# Substitutions in a helical minibinder against a toxin-antitoxin translational repressor

The target is the cytotoxic translational repressor of a Bacteroidota toxin-antitoxin stability system: MSFEVVITPVFKKLFKKLTKKYPSLKNELEVLIEKLSEEPDFGIPLGQNLYKIRISISSKNRGKSGGARVISFMLRREEEVYLVYIYDKSELDNLTKDEINSIIIELGLK

The starting design is a 72-residue minibinder: QARRRERFRAMRNAFLLALRIVRLQIRRQAEKLRDGDDEDREKFRETLRMWEEMLREFRREFREFLEEAEEQ

In silico complex, binder last:
């Protein structure tokens, strides 16, 4: 039995914007969705069932580094993974562990 | 019923997390605009406008999400 991967409205809007800039992200997301359906805890654990996942951006022509990052929220009992956020590392400073913890605490996420 | 409540909670948490991240990015870009090089100033300003527009859009979408959930 595989996990259901749920695309949140926020992720969808961010993803559409990024794919206009980096069309290769569409294929990378399809691969990630298949991966997550079989391995729902894939990525770097951030605590509270949140994970940070790196996606390559294959259309980097001028030495642009970092790729994209996806934040996921995994509900093991419900067998669901929510794609919450996506960003281009080169346009956004990486989220630190302390920043993630502060946000989780402020929001009361469990 | 319980599954529906958990999906609502997950979606609400996704909106809240995204809104907090966008506000963090707005703060960071504003700091870069204050402290940054003149060479990159317009780039930081444009990026800040993008994040501010995104914050307004996400707030509207979150409000609509909450209103739809209450109607059900």

The site centers on strands carrying target F73, Y82, V84 and Y85, bordered by hydrophobic and acidic side chains. Binder helix 1 lies across this surface, while helix 2 meets the helix carrying target V10, K13 and L14. Below, residues belong to the binder unless identified as the target's. All structures and binding outcomes are computed predictions, untested by experiment.

## I21L and M50R

The first mutant changes I to L at position 21, which packs against target Y85 and L95, and M to R at position 50, which touches target K17. Predicted affinity rises sharply, making this the current lead. L21 keeps the same partners, V22 gains contact with target Y85, and R50 has no stable partner. Leucine's shape may seat the helix better, although neither substitution is tested alone.

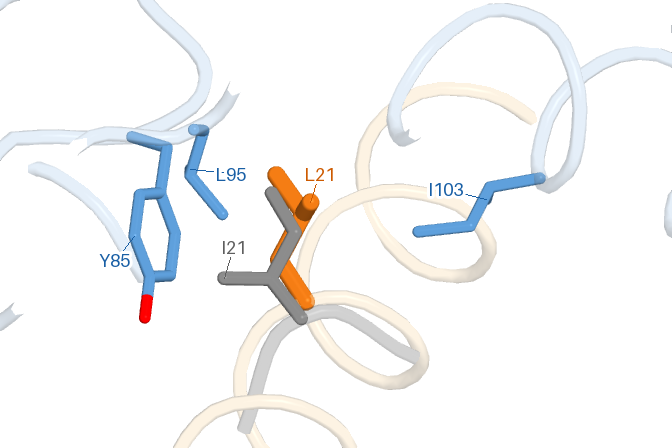
I to L at position 21 beside target Y85, L95 and I103, with the old side chain gray, the new one orange and target residues blue. Only one of the repeated predictions is pictured each time, with dashes for its possible hydrogen bonds; a bond that most other predictions lack is treated as absent in the text.

## M11L, Q25E and E61V

This mutant combines M to L at position 11, Q to E at position 25 and E to V at position 61. M11 touches target T8, P9 and Y82, Q25 touches target L92, and E61 forms a salt bridge with target K13. The combination ranks far worse. No reliable binding mode emerges, so the cause is uncertain, though removing the charge pair may contribute.

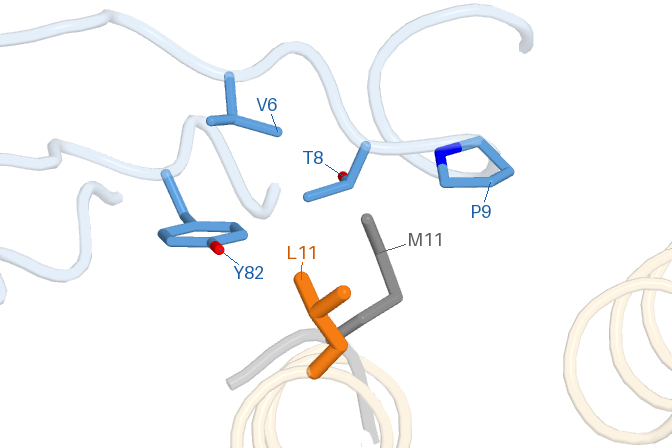
M to L at position 11, overlaid on the earlier pose, with target V6, T8, P9 and Y82.

## E6F and L17F

E to F at position 6 removes an acid near target E78, and L to F at position 17 enlarges a residue nestled against target L50, V84 and L107. The predicted loss is large. The binder cannot be placed with confidence, perhaps because a rigid ring overfills the space that leucine occupies.

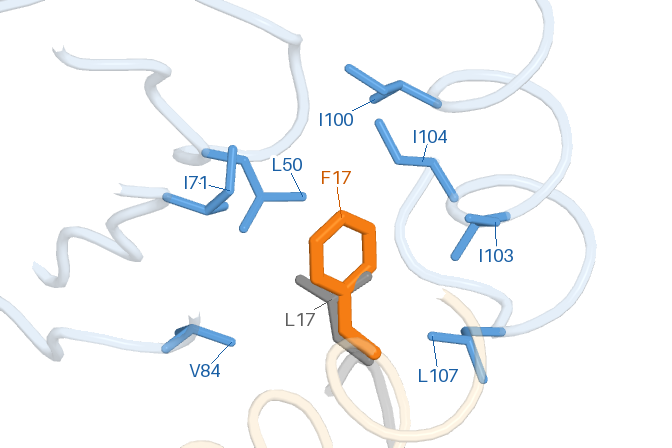
L to F at position 17 among target L50, V84, I103 and L107.

## L16V and E61Y

L to V at position 16 shortens a side chain touching target L107, while E to Y at position 61 replaces a salt-bridge partner of target K13. Together they are predicted to impair binding severely, and no dependable complex is obtained. Both mutants lacking E61 fare badly, suggesting that its charge matters, but each carries other substitutions.

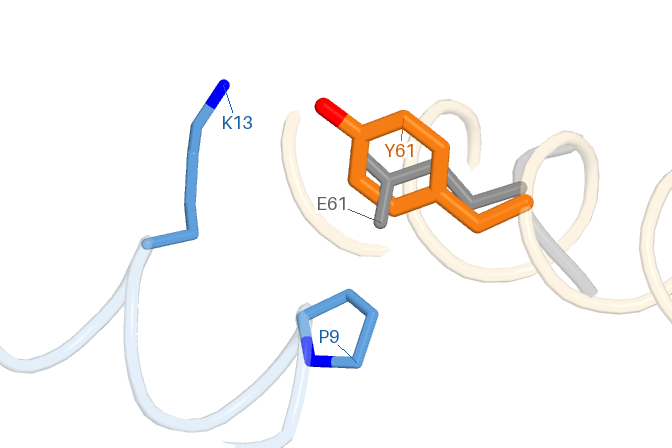
E to Y at position 61 near target P9 and K13.

## A18G, Q25H and Q29L

The substitutions are A to G at position 18, Q to H at position 25 and Q to L at position 29. A18 contacts target V10, Q25 contacts target L92, and Q29 grazes target E91 and L92. The mutant ranks better and becomes the current lead. H25 retains the packing and adds a hydrogen bond to target Y85, while G18 makes only light contact and L29 none that persists. The ability of histidine to both pack and hydrogen-bond is a plausible, unisolated cause.

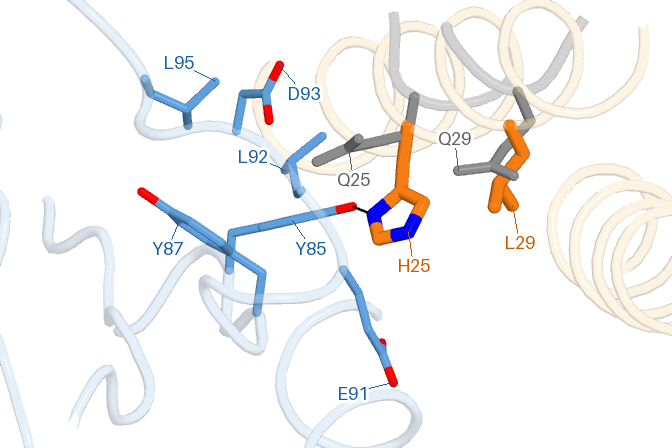
Q to H at position 25 and Q to L at position 29, with target Y85, E91 and L92.

## N13K and L24M

Here N to K at position 13, which rests on target L109, accompanies L to M at position 24, which skims target L95. Predicted binding is about the same, and neither is kept. K13 shifts to target F73 and M24 reaches target E99 and I103, but loss of the L21 backbone hydrogen bond to target Y85 may offset the added packing.

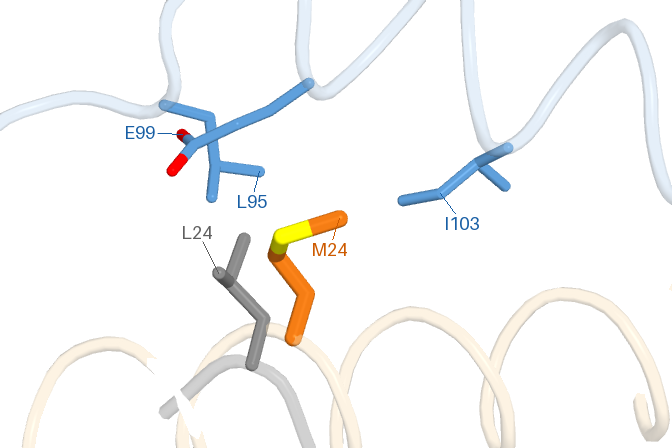
L to M at position 24 near target L95, E99 and I103.

## R20K, L21F and F58Y

This mutant changes R to K at position 20, L to F at position 21 and F to Y at position 58. R20 pairs with target E106, L21 contacts target Y85, and F58 lies against target V10 and K13. Predicted affinity falls. K20 and Y58 keep their partners, and F21 spreads onto target I71, V84, L95 and I103. However, M11, V22 and M54 lose contacts, so the added bulk may displace the binder.

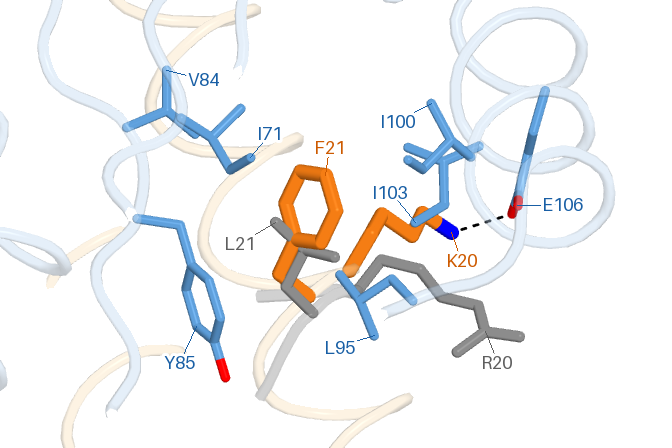
L to F at position 21 and R to K at position 20, with target Y85, L95, I103 and E106.

## E6L, V22A and R28V

E to L at position 6, near target E78, joins V to A at position 22, against target Y85, and R to V at position 28. R28 touches target L92, hydrogen-bonds to the target D93 backbone and pairs with target E99. The ranking hardly moves, and the current lead stays. A22 and V28 still pack, but the arginine's polar bonds disappear. Relief of charge repulsion at position 6 may compensate.

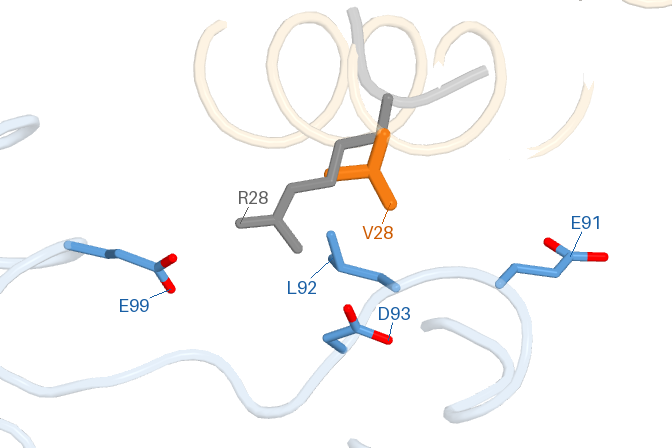
R to V at position 28 beside target E91, L92, D93 and E99.

## A14G and K32R

A to G at position 14 removes a methyl group from beside target Y82, and K to R at position 32 alters a marginal contact with target S90 and E91. Predicted affinity holds level, so neither is carried forward. G14 only brushes target T8 and V84, and R32 remains peripheral, suggesting that the alanine contributes little.

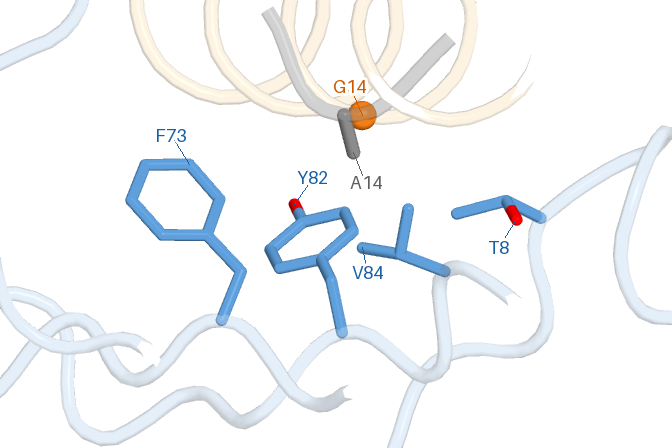
A to G at position 14 near target T8, F73, Y82 and V84.

## R3S and R56A

R to S at position 3 removes a salt bridge to target E80, while R to A at position 56 affects a residue with no regular target partner. The mutant ranks alongside the current lead and is not retained. Neither new residue engages the target steadily, so this salt bridge appears dispensable.

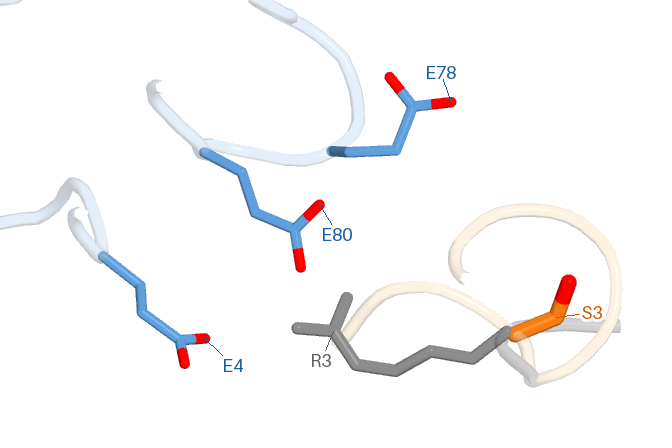
R to S at position 3 near target E4, E78 and E80.

## E6I and A14M

E to I at position 6 replaces the acid facing target E78, and A to M at position 14 lengthens the residue on target Y82. The result is a predicted gain, and the mutant becomes the current lead. M14 spans target F73, Y82 and V84. I6 and R7 pack against target E78, which now forms a salt bridge with R3. Fuller hydrophobic packing and reduced repulsion may both help.

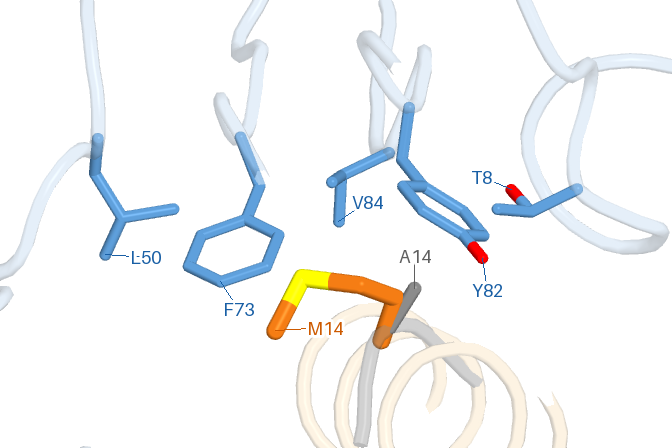
A to M at position 14 among target L50, F73, Y82 and V84.

## L19F and R20Q

L to F at position 19 enlarges a residue grazing target V10, and R to Q at position 20 neutralizes the partner of target E106. This mutant is expected to be a weaker binder. F19 remains marginal, while Q20 touches target I103 and L107 without a salt bridge. Lost charge pairing is a likely contributor, although the earlier K20 mutant kept it and also ranked worse.

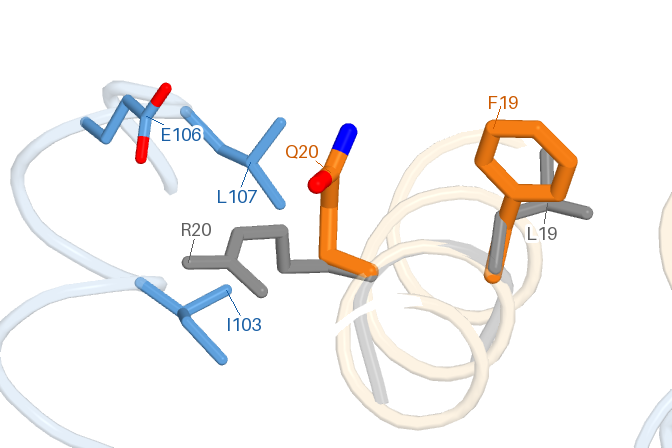
R to Q at position 20 and L to F at position 19, with target I103, E106 and L107.

## M11G and E57P

The next pair is M to G at position 11, which contacts target T8 and Y82, and E to P at position 57, which pairs with target K13. Predicted affinity falls steeply. G11 scarcely reaches target Y82, and both positions 57 and 61 lose their salt bridges to target K13. Glycine and proline may also destabilize the helices.

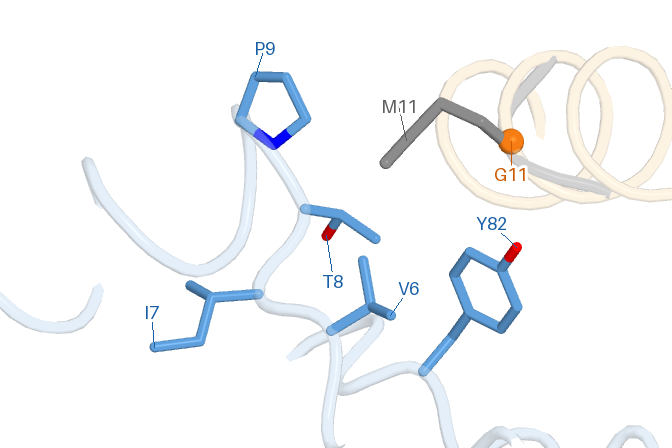
M to G at position 11 beside target T8, P9 and Y82.

## L17P and L21I

L to P at position 17 changes a residue on target L50 and V84, while L to I at position 21 restores the starting residue beside target Y85 and L95. A large predicted loss follows, with no credible bound arrangement. Proline lacks the amide hydrogen needed mid-helix and probably distorts helix 1; the reversion may add to the cost.

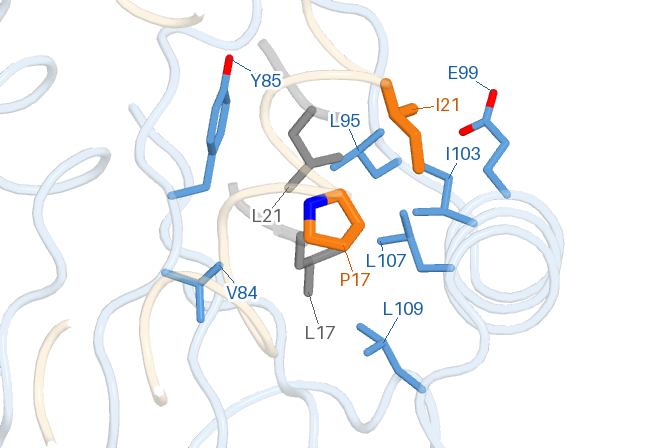
L to I at position 21 and L to P at position 17, overlaid on the earlier pose, with target V84, Y85, L95 and L107.

## R3S and F15W

R to S at position 3, now paired with target E78, comes with F to W at position 15, which covers target P9 and V10. The pair is predicted to improve binding, and both enter the current lead. S3 hydrogen-bonds to target E78, and W15 keeps the same partners. The broader ring may be responsible, since the earlier S3 mutant was neutral, though in a different background.

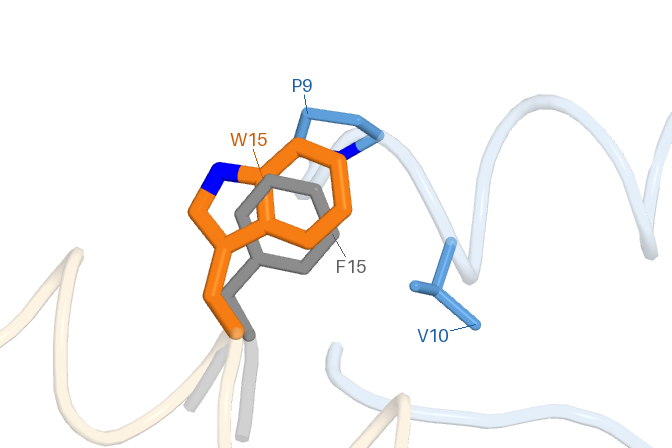
F to W at position 15 against target P9 and V10.

## N13G, L16A and F58L

This mutant makes N to G at position 13, L to A at position 16 and F to L at position 58. The old residues touch target L109, target L107, and target V10 and K13, respectively. Predicted binding is essentially unchanged, and the current lead stands. G13 and A16 nearly lose contact, while L58 keeps its partners. These positions seem tolerant, pointing toward position 61 as the source of the earlier loss with V16 and Y61.

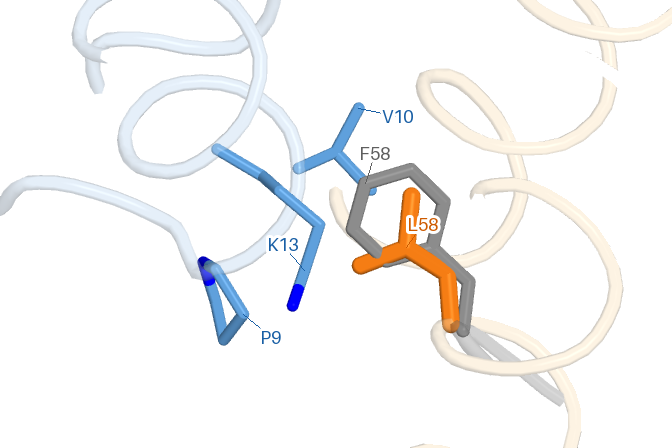
F to L at position 58 near target P9, V10 and K13.

## A10L and G18L

A to L at position 10 enlarges a residue on target Y82, and G to L at position 18 adds a side chain close to target V10, V84 and Y85. The mutant ranks far worse. L18 contacts target V84 and Y85, L10 moves to target L75, and S3 loses its hydrogen bond to target E78. Extra bulk probably forces the helix out of position.

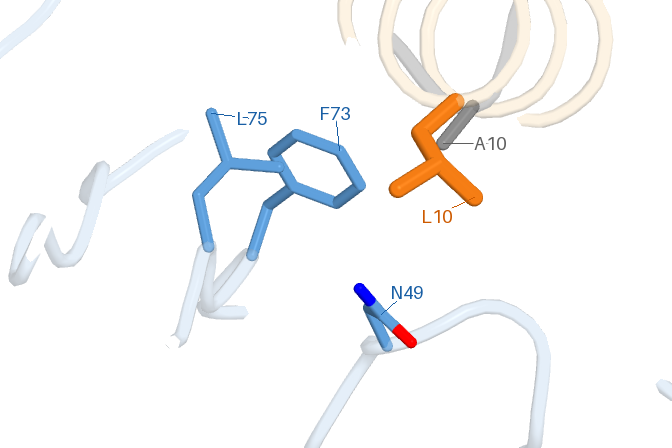
A to L at position 10, with the old binder overlaid on the new pose, near target N49, F73 and L75.

## R50D and F58L

R to D at position 50 reverses a charge with no stable partner, and F to L at position 58 shrinks the residue on target V10 and K13. No clear change in affinity is predicted, and neither is adopted. D50 only grazes target K17, and L58 again appears to cover for the ring. H25 loses its hydrogen bond to target Y85, suggesting that this bond is not essential.

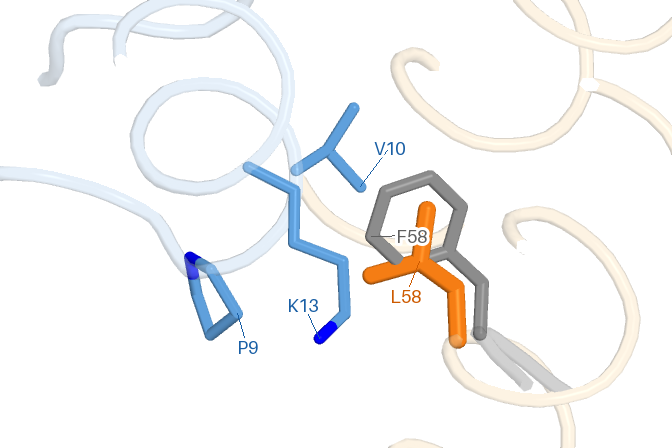
F to L at position 58 beside target P9, V10 and K13.

## W15I and E57Q

W to I at position 15 removes the ring over target P9 and V10, while E to Q at position 57 neutralizes a partner of target K13. The pair is predicted to impair binding. I15 retains only target P9, and Q57 makes faint contact without a salt bridge. Either change could explain the result.

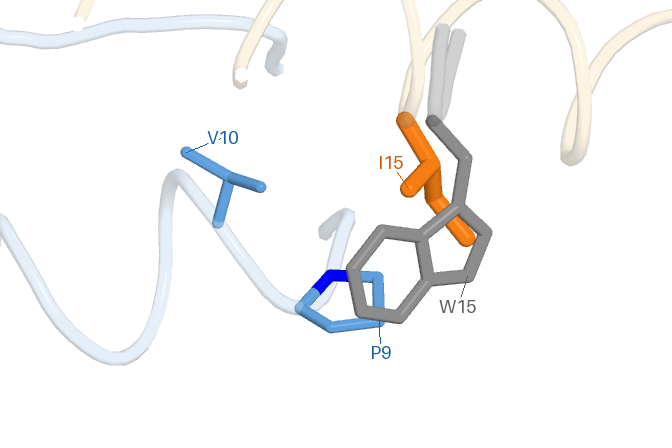
W to I at position 15 against target P9 and V10.

## The final design and what the predictions favor

The best design overall is the mutant that introduces S3 and W15 together: QASRRIRFRAMRNMWLLGLRLVRLHIRRLAEKLRDGDDEDREKFRETLRRWEEMLREFRREFREFLEEAEEQ

It also carries I6, M14, G18, L21, H25, L29 and R50. It ranks far better than the starting design, and its interface is confidently predicted.

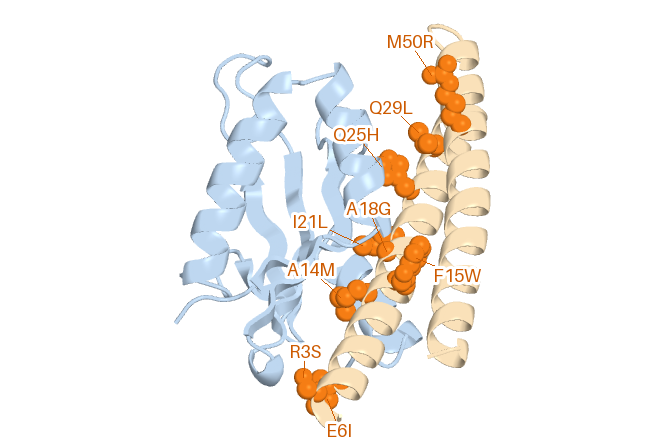
The final complex, with the target pale blue, the binder pale orange and side chains that differ from the start as orange spheres.

Because substitutions come in groups, preferences at single positions are inferences. The predictions favor a helix whose hydrophobic face matches the target's strands in size: methionines at 11 and 14 near target Y82, leucines at 17 and 21 against target V84 and Y85, and small residues at 10 and 18. A broad aromatic at 15 suits target P9 and V10, and histidine at 25 suits target Y85 and L92.

Around this core, the predictions favor acids at 57 and 61 facing target K13, arginine at 20 facing target E106, and an uncharged aliphatic residue at 6 beside target E78. Positions 13, 16 and 58 tolerate smaller side chains. The predictions disfavor proline in either helix, glycine at 11, phenylalanine at 17 or 21, added bulk at 10 and 18, and loss of the charge pairs with target K13 and E106.